The target is the PadR family transcriptional regulator PadR, from Micrococcaceae.

Target sequence: MDGYRGGKTDERSNIRRAVVSFSVLAVLKQGPCHGYEMAEKLRSTHELLTCESDLYPLLLRLGRQGLVTHRWELSPSGPPRKRYQLTVEGEQSLRERRKVWGELRQSMLKLLGKS

Starting antibody Fv: VH: EVQLVESGGGLVQPGGSLRLSCAASGFTFSKYDMNWVRQAPGKGLEWVGEIQNRSARSTTHYAESVKGRFTISRDDSKNSLYLQMNSLKTEDTAVYYCARQKSPGGPNGGKGYTIDPWGQGTTVTVSS VL: DIVMTQTPLSLSVTPGQPASISCKSSQSFSSPELSKEFNWVLQKPGQSPQRLIYEASKRASGVPDRFSGSGSGTDFTLKISRVEAEDVGVYYCMQTFVYPTFGQGTKLEIK

Predicted complex (target, then binder):
């Protein structure tokens, strides 16, 4: 079994995985949205998500952690859809993650600038 | 051990106001959505409204028949749910139940949720 | 606005005989996640409602195994294999999708 996938896409994918839950919380801070809207924002605007099916397991995990909740909406022309929103705990987690991210970014800038 | 106890029912004239209370015990009240459901004499169950848990910012939703007249609130520090009823009509005559519901997407994430338990009810009679 | 339609609205049963109550929903509950929003509630005479069946087919704590729920999509059924005197009351189907709505109720009586 070979876990390494060489090339540019592997490095970008590894970095994306490290930040994608943070990115979901950031999108929901802007307002509640459906999963497909969230996937589009993350994929097209920032290339933080490669496909929509990767988003569902993450939303489920964030829900189990109490950071995200949802409400079902009836759709006039299709199946019911979930509208996700950030919980109070999710907003607090986002603030903490933003702080840690800022510290890590500064540390990395120092290291990369020296080399 | 989980208990819900309603109070504040009574007789009131049309156009009047009344405030119902629901005292909760035996569970972490702030983690649950709460509902008001009513039952007119000899009739079935009718949803009145909900208030979501603290994590969901205690957002409220109402049945169309009561929107603008009824206000649901909660005090998580007192484990209490409230229903303020204004501009009462004879059609509002019913037994009012409070009932607990687990929110979708909470710590148990994505699982179906039922309403359990129900309180014993408090009777509101709107009559001249 | 999900409409729940029960049949029959009244049922008179000889003790020991089976009973069956149907509930049809205006919204399909086909997916496993959505079927979890379907419930049965019993209101015994002079009592508040109590949970009977949740997630379409799971019995609440303390509910005898003579009660069973089944169904999917728009059609759900509650069955009592042998009706007993303590089973009298009004049975409601309930869905909790978006906000709760209830069937009209089925009054079960003993002949």
């Amino acid at each position: 079994m070979d876990g390494y996938r060489g090339g540019k896409t592997d490095e970008r994918s590894n970095i994306r995985r490290a930040v994608v839950s943070f990115s979901v919380l950031a999108v929901l801070k802007q307002g509640p949205c459906h999963g497909y809207e969230m996937a589009e924002k993350l994929r097209s605007t920032h290339e933080l998500l490669t496909c929509e099916s990767d988003l569902y397991p993450l939303l489920l995990r964030l829900g189990r952690q109490g950071l995200v909740t949802h409400r079902w909406e009836l759709s006039p022309s299709g199946p019911p859809r979930k509208r996700y929103q950030l919980t109070v705990e999710g907003e607090q987690s986002l603030r903490e993650r933003r702080k840690v991210w800022g510290e890590l970014r500064q540390s990395m800038l120092k290291l990369l600038g020296k080399s | 051990e989980v208990q819900l106890v309603e109070s504040g029912g009574g007789l009131v004239q049309p156009g009047g106001s009344l405030r119902l209370s629901c005292a909760a015990s035996g569970f972490t009240f702030s983690k649950y959505d709460m509902n008001w459901v009513r039952q007119a004499p000899g009739k079935g169950l009718e949803w009145v409204g909900e208030i979501q848990n603290r994590s969901a910012r205690s957002t409220t939703h109402y049945a169309e028949s009561v929107k603008g007249r009824f206000t649901i609130s909660r005090d998580d520090s007192k484990n209490s749910l409230y229903l303020q009823m204004n501009s009462l009509k004879t059609e509002d005559t019913a037994v009012y139940y409070c009932a607990r519901q687990k929110s979708p997407g909470g710590p148990n994430g994505g699982k179906g949720y039922t309403i359990d338990p129900w309180g014993q009810g408090t009777t509101v009679t709107v009559s001249s | 606005d999900i409409v729940m339609t029960q049949t029959p609205l009244s049922l008179s049963v000889t003790p020991g005989q089976p009973a069956s109550i149907s509930c049809k929903s205006s919204q399909s509950f086909s997916s496993p996640e959505l079927s979890k929003e379907f419930n049965w509630v019993l209101q015994k005479p002079g009592q508040s409602p109590q949970r009977l069946i949740y997630e379409a087919s799971k019995r609440a704590s303390g509910v005898p195994d003579r009660f069973s729920g089944s169904g999917s999509g728009t059609d759900f059924t509650l069955k009592i294999s042998r009706v007993e005197a303590e089973d009298v009351g009004v049975y409601y189907c309930m869905q909790t999708f978006v906000y709760p709505t209830f069937g009209q109720g089925t009054k079960l009586e003993i002949k």

All structures and effects on binding described here are computed predictions, and none has been measured in the lab.

The first round changes H:Ser55 to Thr in CDR-H2, and the result is a poorer predicted binder (H: and L: mark the heavy and light chains, target residues have no prefix, and each chain is numbered sequentially). The serine rests against Thr87, hydrogen bonds to Glu89 and makes a backbone-to-backbone hydrogen bond with Val88. The threonine variant cannot be placed reliably on the target, so its contacts are unknown. Its extra methyl group may crowd this spot, but that is only a guess. The starting design remains the current lead.

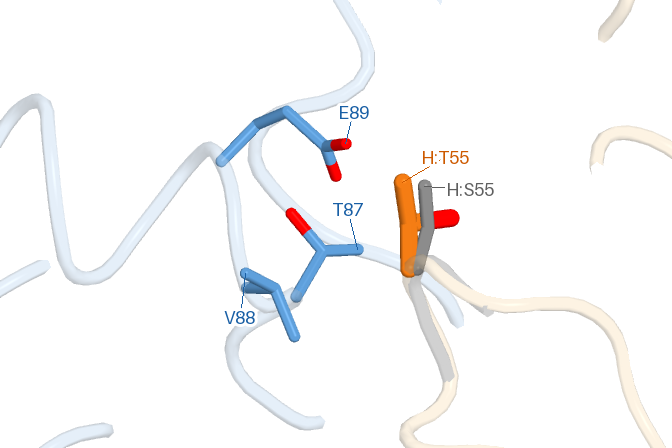
H:Ser55 to Thr beside Thr87, Val88 and Glu89, with the variant laid onto the earlier pose, the old side chain in gray, the new one in orange and target residues in blue. In every panel, a dashed line is a polar contact in that particular model; some don't hold up in repeat predictions, and the text doesn't count them.

Changing H:Arg57 to Lys, in the same loop, is predicted to be tolerated. Arginine hydrogen bonds to the Leu86 backbone, lies against Val88 and forms a salt bridge with Glu91. Lysine gives up Leu86 and Val88 but settles against Glu91 and keeps the salt bridge, which suggests that the charge matters most. With no gain, the change is not kept.

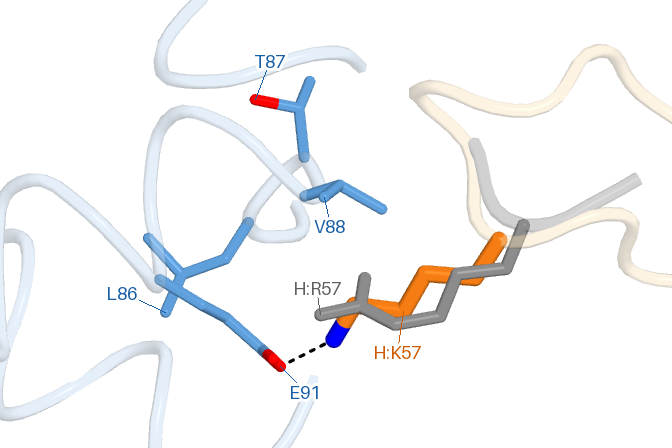
H:Arg57 to Lys, with Leu86, Thr87, Val88 and Glu91.

A charge reversal in CDR-H2, H:Glu50 to Arg, leaves predicted affinity about where it was. The salt bridge with Arg71 gives way to a close approach of like charges, and L:Val98 loses its backbone hydrogen bond to Arg71. Meanwhile, the H:Gly106 backbone bonds to that of Gly63, and L:Val98 meets Leu74. These gains may offset the expected repulsion. The current lead is unchanged.

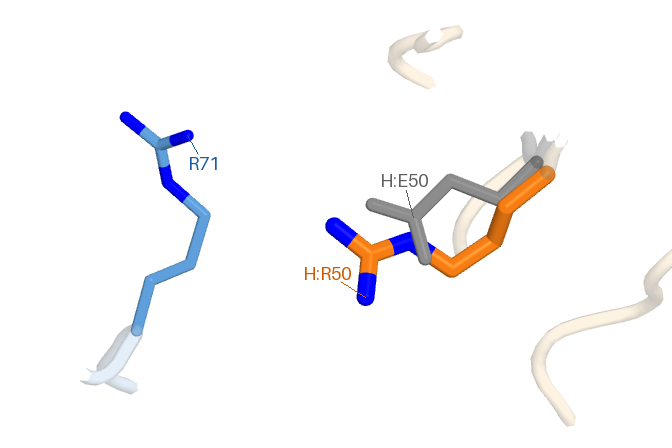
H:Glu50 to Arg, with Arg71.

The next round takes H:Gly109 to Phe in CDR-H3, and the modelled interaction gets stronger. Glycine has no consistent contact with the target. The phenylalanine ring nestles between the helix residues Leu60, Gly63 and Arg64 and the strand residues Val68, Thr69, His70 and Tyr84. Elsewhere, L:Glu37 comes against Trp72 and L:Val98 against Leu74. The likely source of the gain is that a large hydrophobic side chain buries surface that glycine cannot reach. This variant becomes the current lead.

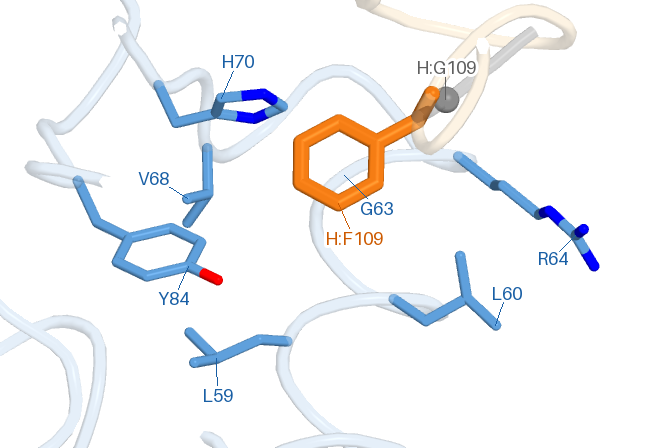
H:Gly109 to Phe among Leu59, Leu60, Gly63, Arg64, Val68, His70 and Tyr84.

On this background, H:Ser55 to Gly is neither favored nor disfavored by the calculation. The contacts with Thr87 and Glu89 disappear, while the backbone hydrogen bond with Val88 survives. That bond needs no side chain, so a close backbone approach seems to count for more here than the serine hydroxyl. The current lead keeps its serine.

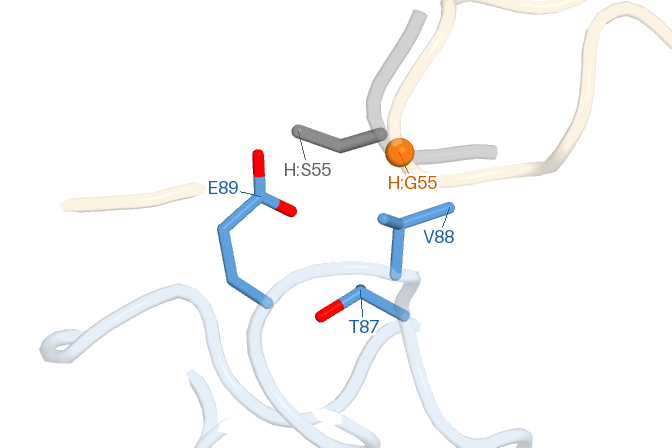
H:Ser55 to Gly, with Thr87, Val88 and Glu89.

With H:Ser55 to Asp, predicted affinity decreases sharply. Aspartate still touches Thr87, but the hydrogen bonds with Val88 and Glu89 are gone. The wider interface shifts too: Arg71 trades H:Glu50 and L:Val98 for H:Asp33, H:Gln52 and H:Tyr113, and L:Leu34 leaves Pro80. Repulsion from Glu89 plausibly displaces the loop. Taken with threonine and glycine, this points to a position suited to very small, uncharged residues. The change is dropped.

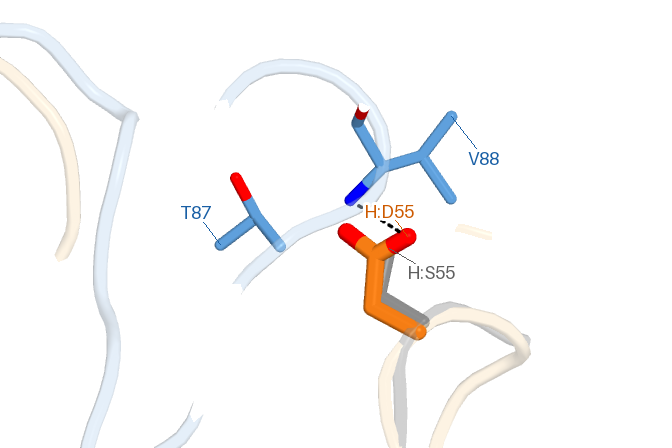
H:Ser55 to Asp near Thr87 and Val88, with the old binder laid onto the new pose.

H:Arg57 to Leu is predicted to be strongly damaging. Leucine preserves the nonpolar contact with Val88, but its side chain can neither bond to the Leu86 backbone nor pair with Glu91. Since lysine also lacks the Leu86 bond and is tolerated, the missing salt bridge is the likeliest cause. Arginine stays.

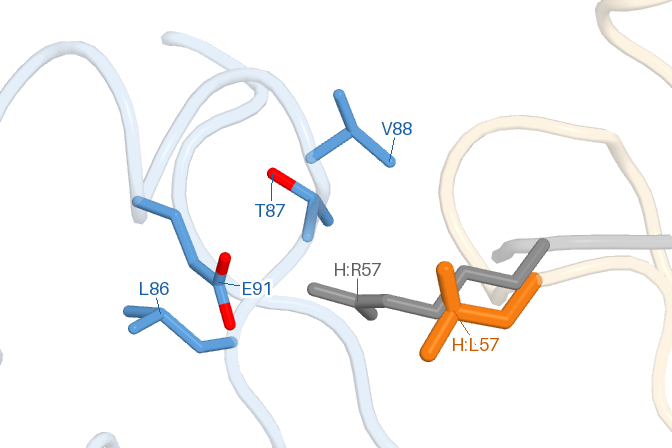
H:Arg57 to Leu, with Leu86, Thr87, Val88 and Glu91.

In CDR-H3, H:Pro104 to His makes little difference to the modelled interaction. Proline sits against His70, whereas histidine only grazes Thr69 and His70. The proline contact appears to contribute little, and the larger polar ring finds nothing firm in its place. The change is not carried forward.

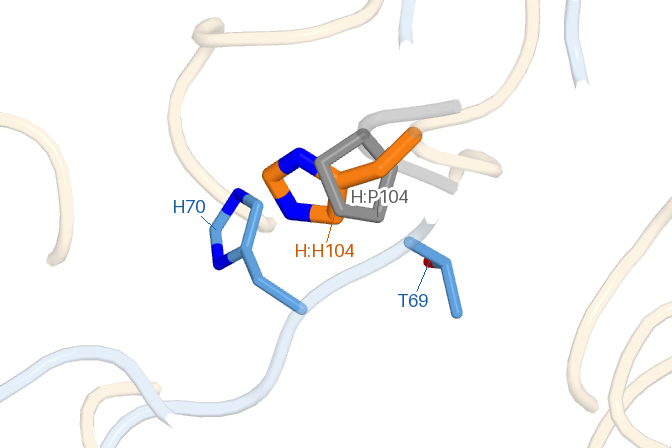
H:Pro104 to His, with Thr69 and His70.

Trimming H:Tyr113 to Gly, also in CDR-H3, gives a comparable predicted binder. The tyrosine only brushes His70, and glycine makes no lasting contact, although H:Pro104 picks up a backbone hydrogen bond to Thr69. Despite its size, the aromatic ring seems peripheral to the interface. The current lead stands.

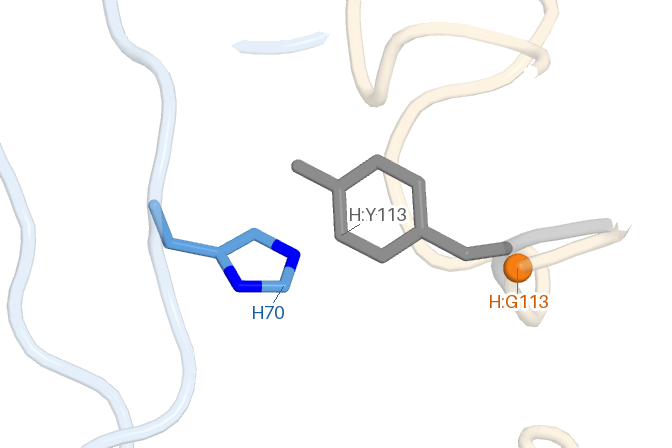
H:Tyr113 to Gly, with His70.

The calculation is indifferent to H:Arg54 to Tyr in CDR-H2. A glancing contact with Val88 becomes a closer fit against the tyrosine, and H:Asp33 gains a salt bridge with Arg71. The contacts do not explain why these additions bring no benefit, and the change is set aside.

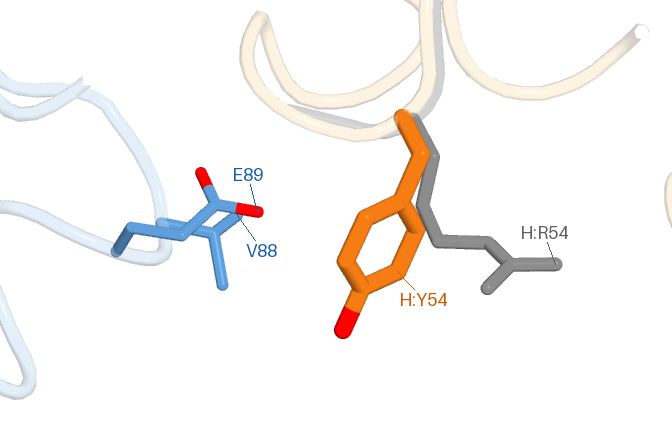
H:Arg54 to Tyr, with Val88 and Glu89.

Changing H:Tyr113 to Glu is predicted to be tolerated. The faint contact with His70 goes, and the carboxylate finds no steady partner on the target. As with glycine, this suggests that the interface depends little on this side chain. Tyrosine is retained.

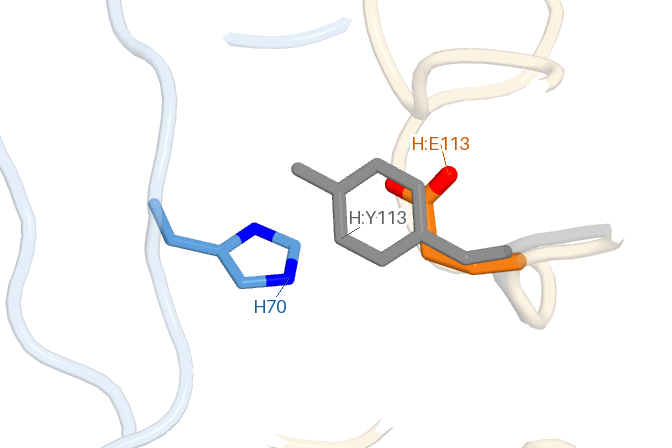
H:Tyr113 to Glu, with His70.

When a round changes H:Gly106 to Lys in CDR-H3, the modelled interaction gets weaker. In the current lead, the glycine backbone hydrogen bonds to the backbone of Gly63, whereas lysine holds no stable contact. The loss spreads, with H:Phe109 parting from Leu60 and His70, and L:Glu37 from Trp72. A side chain here probably keeps the loop from lying close to the helix. The change is rejected.

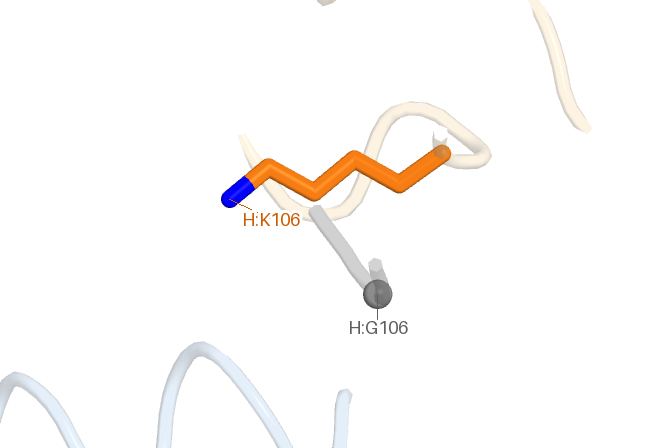
H:Gly106 to Lys, with the old binder laid onto the new pose and no target residue close enough to draw.

In CDR-L3, L:Phe97 to Trp leaves predicted affinity essentially level. Phenylalanine lies against Trp72, Leu74 and Pro80. Tryptophan keeps Trp72 and Pro80 but not Leu74, so the bigger ring apparently adds no useful contact on this hydrophobic patch. The current lead stays as it is.

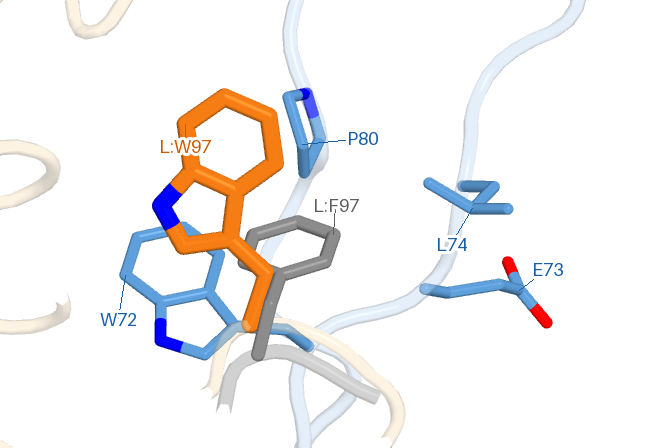
L:Phe97 to Trp, with Trp72, Glu73, Leu74 and Pro80.

H:Gly106 to Ala is disfavored by the calculation. The backbone bond with Gly63 is lost again, and alanine makes no persistent contact. H:Phe109 also separates from His70, L:Glu37 from Trp72 and L:Val98 from Leu74. Because even a methyl group has this effect, lysine's length and charge are unlikely to be the main problem. The loop more probably needs the tight approach or backbone angles that glycine allows, and glycine is kept.

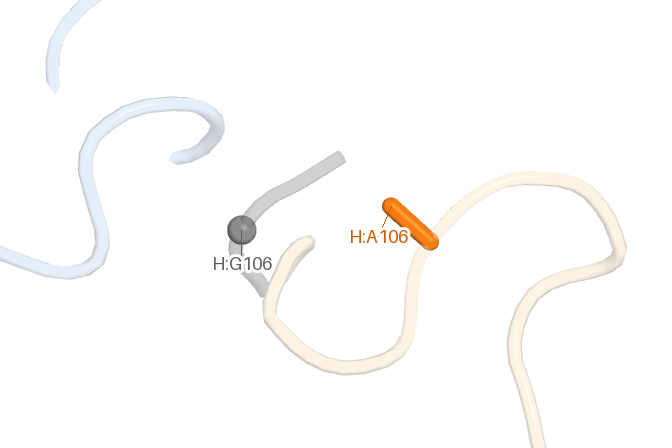
H:Gly106 to Ala, with the old binder laid onto the new pose and no target residue within drawing distance.

Changing L:Phe97 to Leu is predicted to be advantageous. Leucine keeps the contacts with Trp72 and Pro80 and gives up Leu74, while L:Gln27 newly reaches Pro80. Tryptophan touches the same residues as leucine without a gain, so releasing Leu74 is not a sufficient explanation. The smaller side chain may let the light chain settle more closely around Pro80. This variant becomes the current lead.

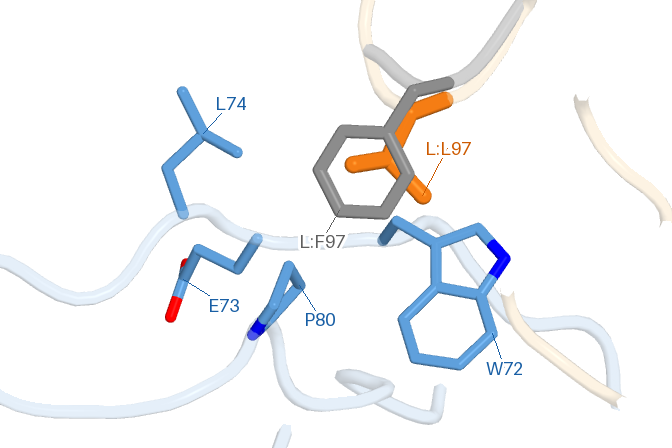
L:Phe97 to Leu, with Trp72, Glu73, Leu74 and Pro80.

The best design of the series carries H:Gly109 to Phe and L:Phe97 to Leu. It is a far better predicted binder than the starting design, and its interface is modelled with confidence.

Final Fv: VH: EVQLVESGGGLVQPGGSLRLSCAASGFTFSKYDMNWVRQAPGKGLEWVGEIQNRSARSTTHYAESVKGRFTISRDDSKNSLYLQMNSLKTEDTAVYYCARQKSPGGPNFGKGYTIDPWGQGTTVTVSS VL: DIVMTQTPLSLSVTPGQPASISCKSSQSFSSPELSKEFNWVLQKPGQSPQRLIYEASKRASGVPDRFSGSGSGTDFTLKISRVEAEDVGVYYCMQTLVYPTFGQGTKLEIK

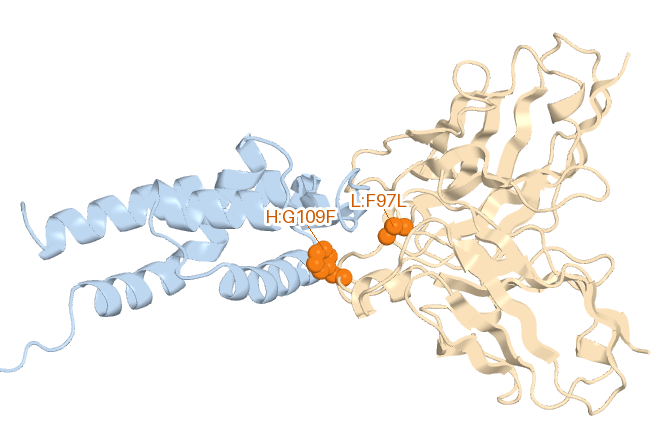
The whole final complex, with the target in pale blue, the binder in pale orange and the side chains that differ from the start as orange spheres.

Against this target, the predictions favor a binder that covers two largely hydrophobic sites. One lies between the Leu60 to Arg64 stretch of helix and the strand bearing His70, and suits a large nonpolar side chain such as H:Phe109. The other, around Trp72 and Pro80, suits the more compact L:Leu97 better than either aromatic residue tried. Around these sites, the predictions favor H:Gly106 for its backbone bond to Gly63, serine or glycine at H:55 for the backbone bond to Val88, and arginine or lysine at H:57 to pair with Glu91.

The changes tried at H:Glu50, H:Arg54, H:Pro104 and H:Tyr113 leave predicted affinity about the same, so those positions appear to allow more freedom. The changes to avoid, on these predictions, are adding a side chain at H:106, placing an acidic or beta-branched residue at H:55, and removing the positive charge at H:57.